# Reading an antibody interface with a TerB family protein, swap by swap

The target is a TerB family tellurite resistance protein from Oscillatoriales, possibly a single domain of it. Its site is mostly helical, with hydrophobic side chains among polar ones and an adjoining loop.

Target sequence: MLWSEQNKPNVTINQMVNRVITSGKLSRREHLQLTSAILCGKNITDEEQHQINQIFDFLQIRKIKLVDDNYYS

Starting antibody Fv: VH: EVQLVQSGAEVKKPGSSVKVSCKASGGTATYYLYSWVRQAPGQGLEWMGGIFNVGGITNYAQKFQGRVTITADESTSTAYMELSSLRSEDTAVYYCARLDNEGGQFGAASWGQGTLVTVSS VL: NFMLTQPHSVSESPGKTVTISCTRSSGSITDDNVYWYQQRPGSAPTTVIYRDSNRPSGVPDRFSGSIDSSSNSASLTISGLKTEDEADYYCQSLDSSILNFVFGGGTKLTVL

This is the structural model for those sequences.
């Protein structure tokens, strides 16, 4: 299953953020995806920007942990 | 608004390493991206890699993978680029650039003044 | 993974208008923000356009950026050309891969 086939506007960010908050783990690939979304700034809502910033804040306070993405490659 | 000041010019021998610094001042953003770009004499701009301060995540151009290391020290507001195994074709002006995130979007890039690295025997 | 193609050079007379194109080879030009940089000889680049069409403070309003999805290109338009506009101009896109800058090859603008 390719990312583009599952990657619907605005829904994929919400789903990823909710899963990451629940698991407490963010993969390197997921970090790159969230960072790319906020770097680009296109097609993300104010709510999604807030959610991405929340993940970044949680990384800084170590509420979530950055993990290797070998399992997901 | 962010001002970037880079370290001075260097003359290096082939096979050695160089580490260029880029000190930022005047920025207020919580999230920012440093990017390193070089320009060989008479040539265009060539992206080398960058670092996003959140998580310290880096990405490098494939051409430089294994030779370049980019770091940032938030306590001194300074980014670094180290290029190892220098060759004569690495002679270039090395620029740092920084994009600051304000309100969920990145603004205009700020550019350092450039650092000439000359690699000669 | 894409390339940005610019004309090697353009020229125009003072007071006239010039347009510099930046064509994306694959994927859509609208997928990523486009930046434009001015580089005068012997100087560092400076940003003249960010996020497709925005001007930084201090950049004259005769500089404008635009996107044309039908030709898959971005354009920098400079009206009221002045001799001080003579420089190299680079487009750049932020690839959807994080931290990946893609630069066009640059365009030398000559003001005759």
């Amino acid at each position: 299953m390719l990312w583009s086939e599952q990657n619907k506007p605005n829904v994929t960010i919400n789903q990823m953020v909710n899963r990451v908050i629940t698991s407490g783990k963010l993969s390197r690939r997921e970090h790159l995806q969230l960072t790319s979304a906020i770097l680009c700034g296109k097609n993300i809502t104010d709510e999604e920007q807030h959610q991405i910033n929340q993940i970044f804040d949680f990384l800084q306070i170590r509420k979530i942990k950055l993990v290797d993405d070998n399992y997901y490659s | 608004e962010v001002q970037l000041v880079q370290s001075g010019a260097e003359v290096k021998k082939p096979g050695s390493s160089v580490k260029v610094s880029c000190k930022a001042s005047g920025g207020t953003a919580t999230y920012y991206l440093y990017s390193w770009v070089r320009q060989a004499p008479g040539q265009g701009l060539e992206w080398m890699g960058g670092i996003f301060n959140v998580g310290g995540i880096t990405n490098y151009a494939q051409k430089f993978q294994g030779r370049v290391t980019i770091t940032a020290d938030e306590s001194t507001s300074t980014a670094y680029m180290e290029l190892s195994s220098l060759r004569s074709e690495d002679t270039a002006v090395y620029y740092c650039a920084r994009l600051d995130n304000e309100g969920g979007q990145f603004g205009a890039a700020s550019w350092g003044q450039g650092t000439l690295v000359t690699v000669s025997s | 993974n894409f390339m940005l193609t610019q004309p090697h050079s353009v020229s125009e007379s003072p007071g006239k208008t010039v347009t510099i194109s930046c064509t994306r080879s694959s994927g859509s030009i609208t997928d990523d923000n486009v930046y434009w940089y001015q580089q005068r000889p012997g100087s560092a680049p400076t940003t003249v356009i960010y996020r497709d069409s925005n001007r930084p403070s201090g950049v004259p309003d005769r500089f404008s950026g635009s996107i044309d999805s039908s030709s898959n290109s971005a354009s920098l338009t400079i009206s009221g050309l002045k001799t001080e506009d003579e420089a190299d101009y680079y487009c750049q896109s932020l690839d959807s891969s994080i931290l990946n800058f893609v630069f066009g090859g640059g365009t030398k603008l000559t003001v005759l």

Numbering runs sequentially along each chain. At the start, the heavy chain covers target residues including H31, T35, L39 and F56, while the light chain reaches L32, S36, C40 and K42. All structures and binding effects here are computed, and none has been tested by experiment.

## Trial 1: heavy-chain N101Y

Heavy-chain N101, in CDR-H3, only grazes target I38. What does a tyrosine do here?

Result: The predicted effect is positive, and this variant becomes the current lead. Y101 rests against target I38 and N53 and hydrogen-bonds to N53. The longer side chain probably bridges a gap that asparagine leaves open.

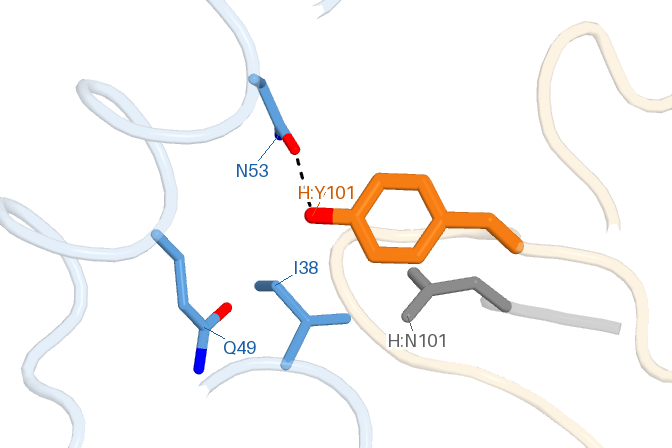
Heavy-chain N101Y, with the old side chain gray, the new one orange, and target I38, Q49 and N53 blue. Only one of the repeated predictions is pictured each time, with dashes for its possible hydrogen bonds; the text goes by what most predictions agree on, which may be fewer bonds.

## Trial 2: heavy-chain I57L and light-chain I98Y

In the current lead, heavy-chain I57 touches target H31, L32 and L66, while light-chain I98 has no steady partner. How do leucine and tyrosine compare?

Result: Predicted binding is greatly improved, and both swaps are kept. L57 lies against target R28, H31, L32 and T35, and Y98 meets L32. Light-chain L99 gains a backbone hydrogen bond to target S36, while heavy-chain Y31 trades a bond to target D57 for contact with N53. A closer fit along the helix may explain the gain, but neither swap is tested alone.

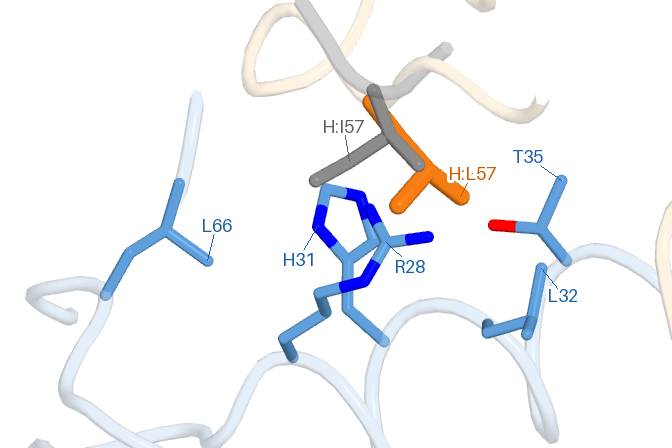
Heavy-chain I57L beside target R28, H31, L32, T35 and L66.

## Trial 3: heavy-chain L33I and light-chain S96F

Heavy-chain L33 contacts target L39, and light-chain S96 contacts target C40. What happens with isoleucine and phenylalanine in their places?

Result: The variant ranks lower and is set aside. Both positions keep their partners, and the light chain adds contacts with target C40, but heavy-chain Y31 loses its packing with target N53. These mixed changes offer no clear cause.

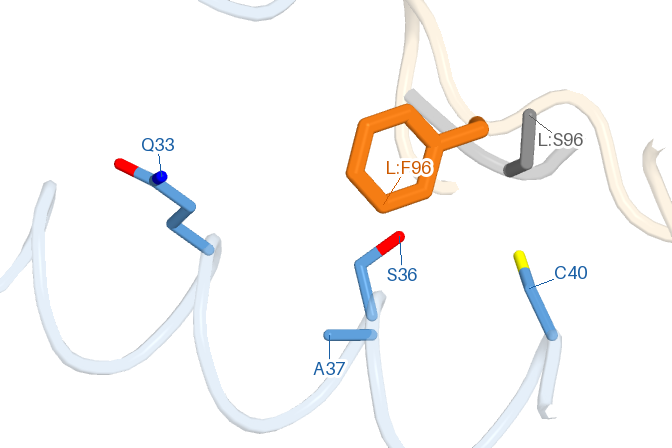
Light-chain S96F near target Q33, S36, A37 and C40.

## Trial 4: heavy-chain F52H/L57M

Heavy-chain F52 sits against target T35 and F56, and L57 against target R28, H31, L32 and T35. How do histidine and methionine fare?

Result: The variant is far less likely to bind, by the model, and is dropped. It cannot be placed reliably, so its contacts are unknown. A more polar ring and a more flexible side chain may together loosen the hydrophobic fit.

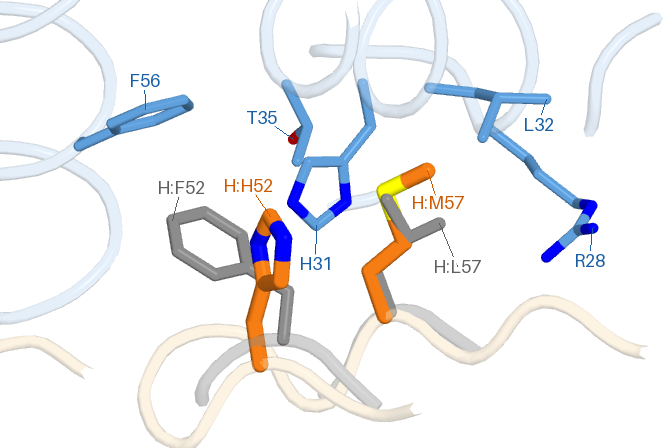
Heavy-chain F52H/L57M laid onto the earlier design's pose, with target R28, H31, L32, T35 and F56.

## Trial 5: light-chain L94I

Light-chain L94, in CDR-L3, touches target L39 and C40. Does a swap to its isomer matter?

Result: Predicted binding is reduced, so leucine stays. I94 keeps both partners, but heavy-chain Y31 shifts from target N53 toward Q60, and heavy-chain V54 loses Q60. The altered branching may change how the whole antibody sits.

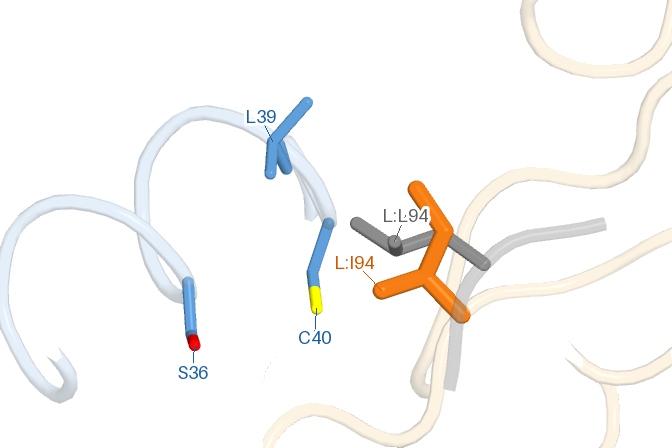
Light-chain L94I with target S36, L39 and C40.

## Trial 6: heavy-chain L33F

Heavy-chain L33, in CDR-H1, leans on target L39. What follows when it becomes phenylalanine?

Result: The swap is predicted to be beneficial and joins the current lead. F33 has the same partner, so no new contact explains the gain. Its broad ring may simply cover target L39 more fully.

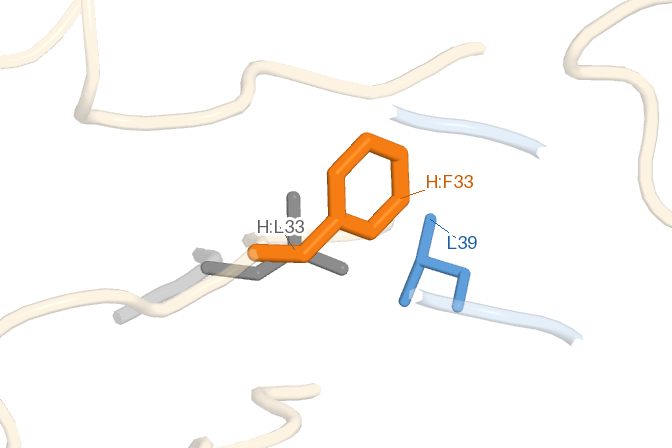
Heavy-chain L33F next to target L39.

## Trial 7: heavy-chain G104N/F106L

The backbone of heavy-chain G104 hydrogen-bonds to target Q49, while F106 covers target I38 and L39. What do asparagine and leucine change?

Result: The predicted effect is negative, and neither swap is kept. N104 retains the backbone bond and adds a hydrogen bond to target N53, but heavy-chain Y101 loses its hold on N53. L106 reaches only target L39. Less hydrophobic coverage or competition for N53 could be responsible.

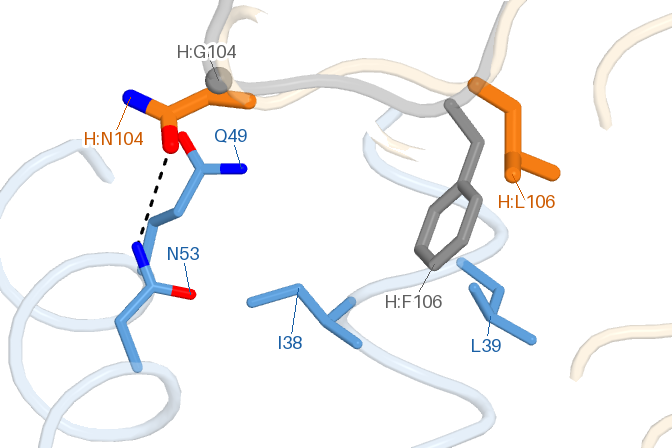
Heavy-chain G104N/F106L with target I38, L39, Q49 and N53.

## Trial 8: light-chain D31E

Light-chain D31 only brushes target C40, K42 and N43. Does a longer acidic side chain make a difference?

Result: Predicted binding is essentially unchanged, and D31 stays. E31 remains just as peripheral, which probably explains why its length matters little.

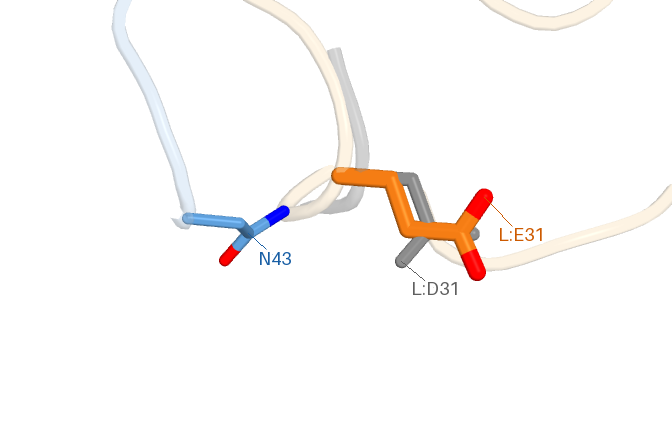
Light-chain D31E near target N43.

## Trial 9: heavy-chain L99V

Heavy-chain L99 makes glancing contact with target L39. What is the effect of shortening it to valine?

Result: The swap is predicted to be neutral and is not carried forward. V99 also just skims target L39, suggesting that this position contributes little directly.

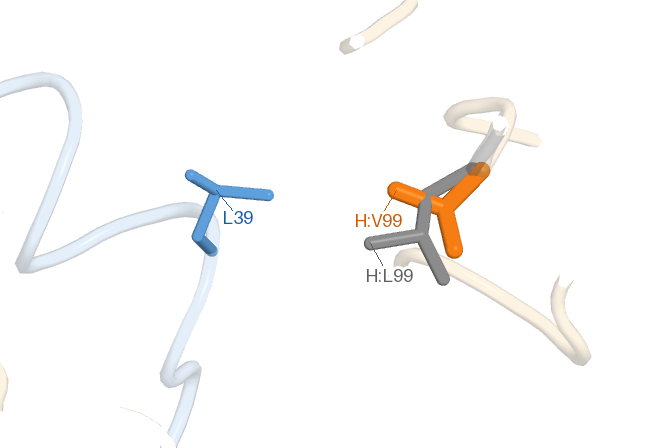
Heavy-chain L99V beside target L39.

## Trial 10: heavy-chain Y101F and light-chain L94W

Heavy-chain Y101 touches target I38 and hydrogen-bonds to N53, while light-chain L94 meets target L39 and C40. What if the first loses its hydroxyl and the second becomes tryptophan?

Result: The pair ranks far lower and is discarded. Both residues keep their neighbors, but F101 cannot make the hydrogen bond. Heavy-chain T30 also loses its bond to target Q60, and heavy-chain Y31 its packing with N53. The missing hydroxyl, the added bulk or both may be at fault.

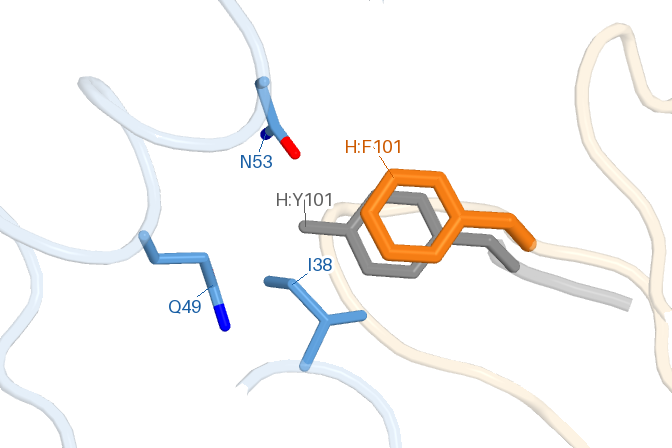
Heavy-chain Y101F with target I38, Q49 and N53.

## Trial 11: heavy-chain G104F

Heavy-chain G104 meets target Q49 through a backbone hydrogen bond. How does a large ring fare here?

Result: It ranks about level with the current lead, which keeps glycine. F104 lies against target Q49 and H50 without the backbone bond, so the gain and loss may cancel.

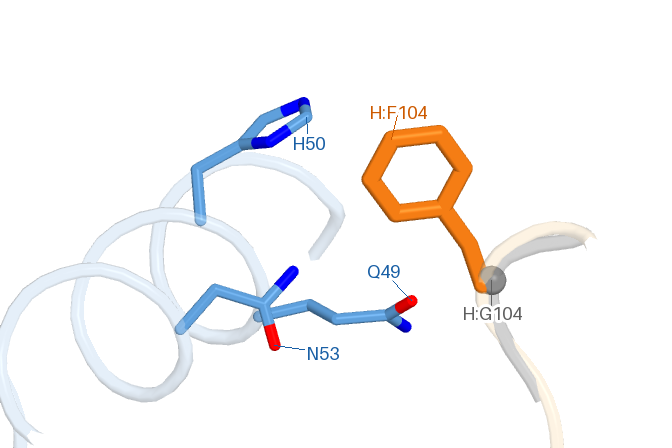
Heavy-chain G104F near target Q49, H50 and N53.

## Trial 12: light-chain N33D

Light-chain N33 hydrogen-bonds to the backbone of target C40 and touches K42. What does a negative charge do beside that lysine?

Result: The predicted effect is neutral, and N33 remains. D33 forms a salt bridge with target K42, but the bond to C40 disappears, as does the one from light-chain T30 to K42. The new charge pair seems only to replace what is lost.

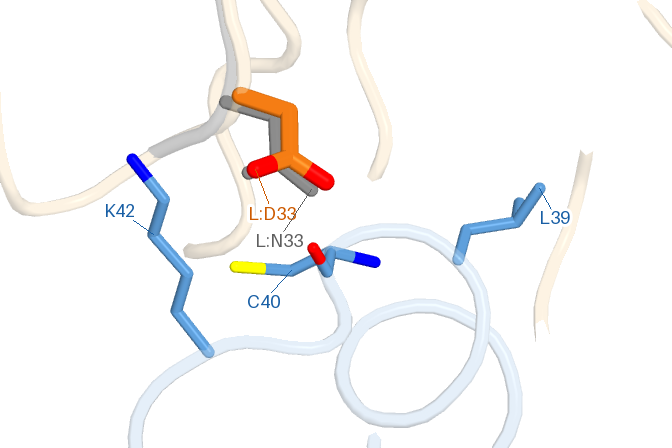
Light-chain N33D with target L39, C40 and K42.

## Trial 13: heavy-chain Y31D

Heavy-chain Y31 rests on target N53 and F56, hydrogen-bonding to D57 and the N53 backbone. How does aspartate compare?

Result: Predicted binding is sharply reduced, so tyrosine stays. D31 makes only a hydrogen bond to target Q60, and heavy-chain T30 loses its own bond there. Losing the ring and its bonds probably drives the drop, and target D57 may repel the new charge.

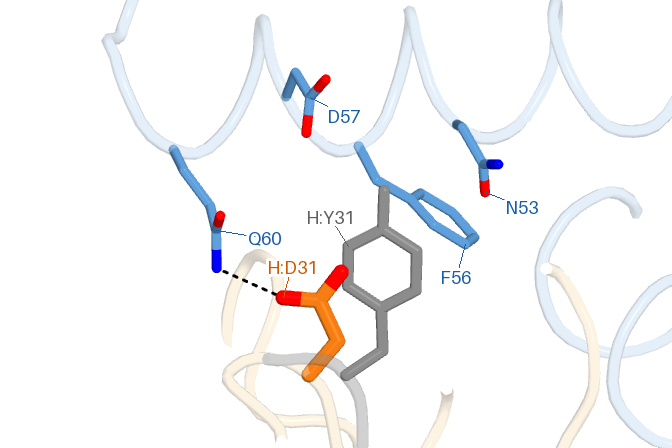
Heavy-chain Y31D among target N53, F56, D57 and Q60.

## Trial 14: heavy-chain F52L and light-chain Y98L

Heavy-chain F52 contacts target T35 and F56, while light-chain Y98 now only grazes target L32 and S36. What happens when both become leucine?

Result: The combination is predicted to be deleterious and is dropped. L52 keeps both partners, L98 brushes target L32, and heavy-chain Y31 loses its packing with target N53. Smaller side chains may fill the interface less well, though their separate effects are unknown.

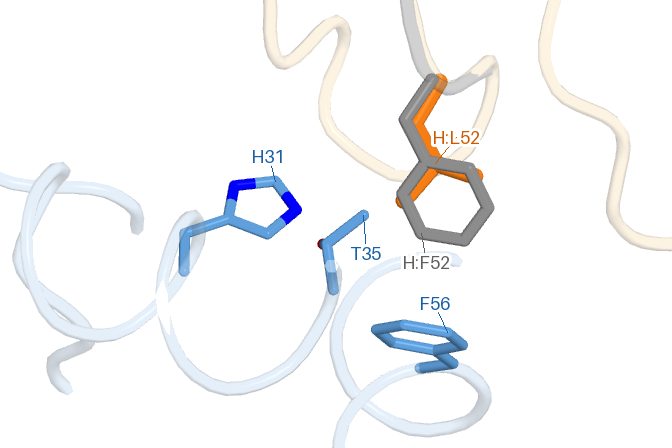
Heavy-chain F52L with target H31, T35 and F56.

## Trial 15: heavy-chain L57T

Heavy-chain L57 spans target R28, H31, L32 and T35. What does a smaller side chain with a hydroxyl do there?

Result: The variant ranks lower, and leucine is retained. T57 hydrogen-bonds to target H31 and still touches L32, but no longer reaches R28 or T35. Heavy-chain T58 and N59 lose their bonds to R28, and light-chain D32 its bond to target K42. The new polar contact apparently cannot make up for leucine's reach.

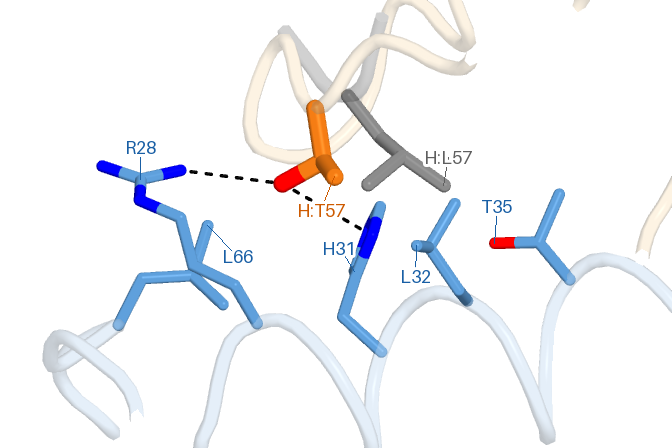
Heavy-chain L57T beside target R28, H31, L32, T35 and L66.

## Trial 16: light-chain Y98F

Light-chain Y98 lightly touches target L32 and S36. Does removing its hydroxyl matter?

Result: The variant is about as likely to bind, by the model, and tyrosine stays. F98 makes the same faint contacts, suggesting that the hydroxyl adds little.

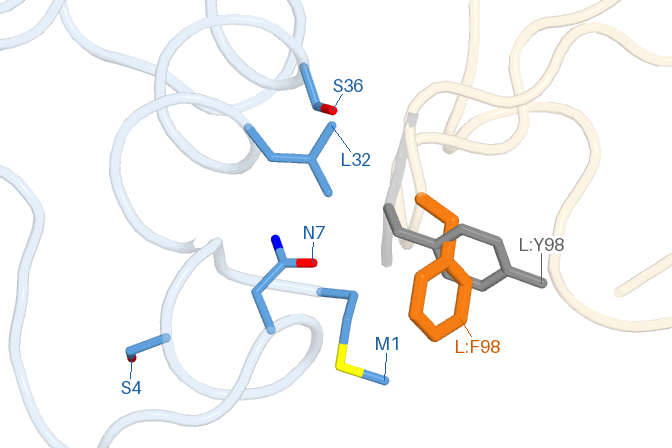
Light-chain Y98F with target M1, S4, N7, L32 and S36.

## What this target wants from a binder

The best design carries heavy-chain L33F/I57L/N101Y and light-chain I98Y, and it ranks far higher than the start in predicted binding.

Final sequence: VH: EVQLVQSGAEVKKPGSSVKVSCKASGGTATYYFYSWVRQAPGQGLEWMGGIFNVGGLTNYAQKFQGRVTITADESTSTAYMELSSLRSEDTAVYYCARLDYEGGQFGAASWGQGTLVTVSS VL: NFMLTQPHSVSESPGKTVTISCTRSSGSITDDNVYWYQQRPGSAPTTVIYRDSNRPSGVPDRFSGSIDSSSNSASLTISGLKTEDEADYYCQSLDSSYLNFVFGGGTKLTVL

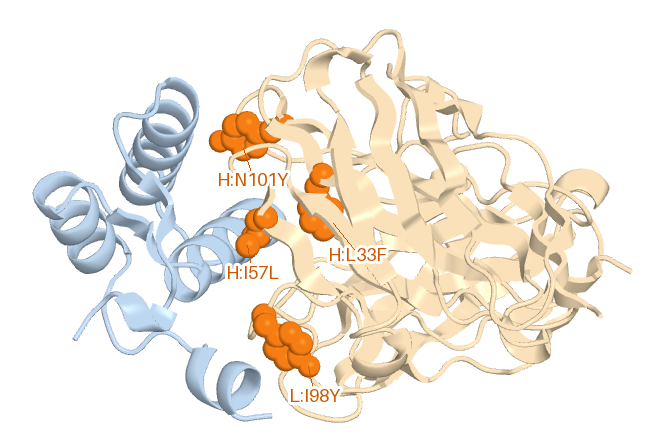
The final complex, with the target pale blue, the binder pale orange and the side chains that differ from the start as orange spheres.

The predictions favor broad hydrophobic coverage of the target's helices. Heavy-chain F33 and F106 and light-chain L94 gather around target L39, heavy-chain F52 and V54 meet target F56, and heavy-chain L57 lies along the helix from target R28 to T35. Where hydrophobic surface borders target N53, they favor tyrosines at heavy-chain 31 and 101, which supply both a ring and hydrogen bonds.

Polar light-chain residues surround target K42, with asparagine and aspartate about equal at light-chain 33. Light-chain 31 and 98 and heavy-chain 99 tolerate conservative swaps, and heavy-chain 104 accepts phenylalanine.

The predictions disfavor aspartate at heavy-chain 31, threonine at heavy-chain 57 and isoleucine at light-chain 94. Replacing heavy-chain F52, Y101 or F106 also looks risky, though that evidence comes from paired swaps. Above all, they argue against giving up established packing and hydrogen bonds for an isolated new polar contact.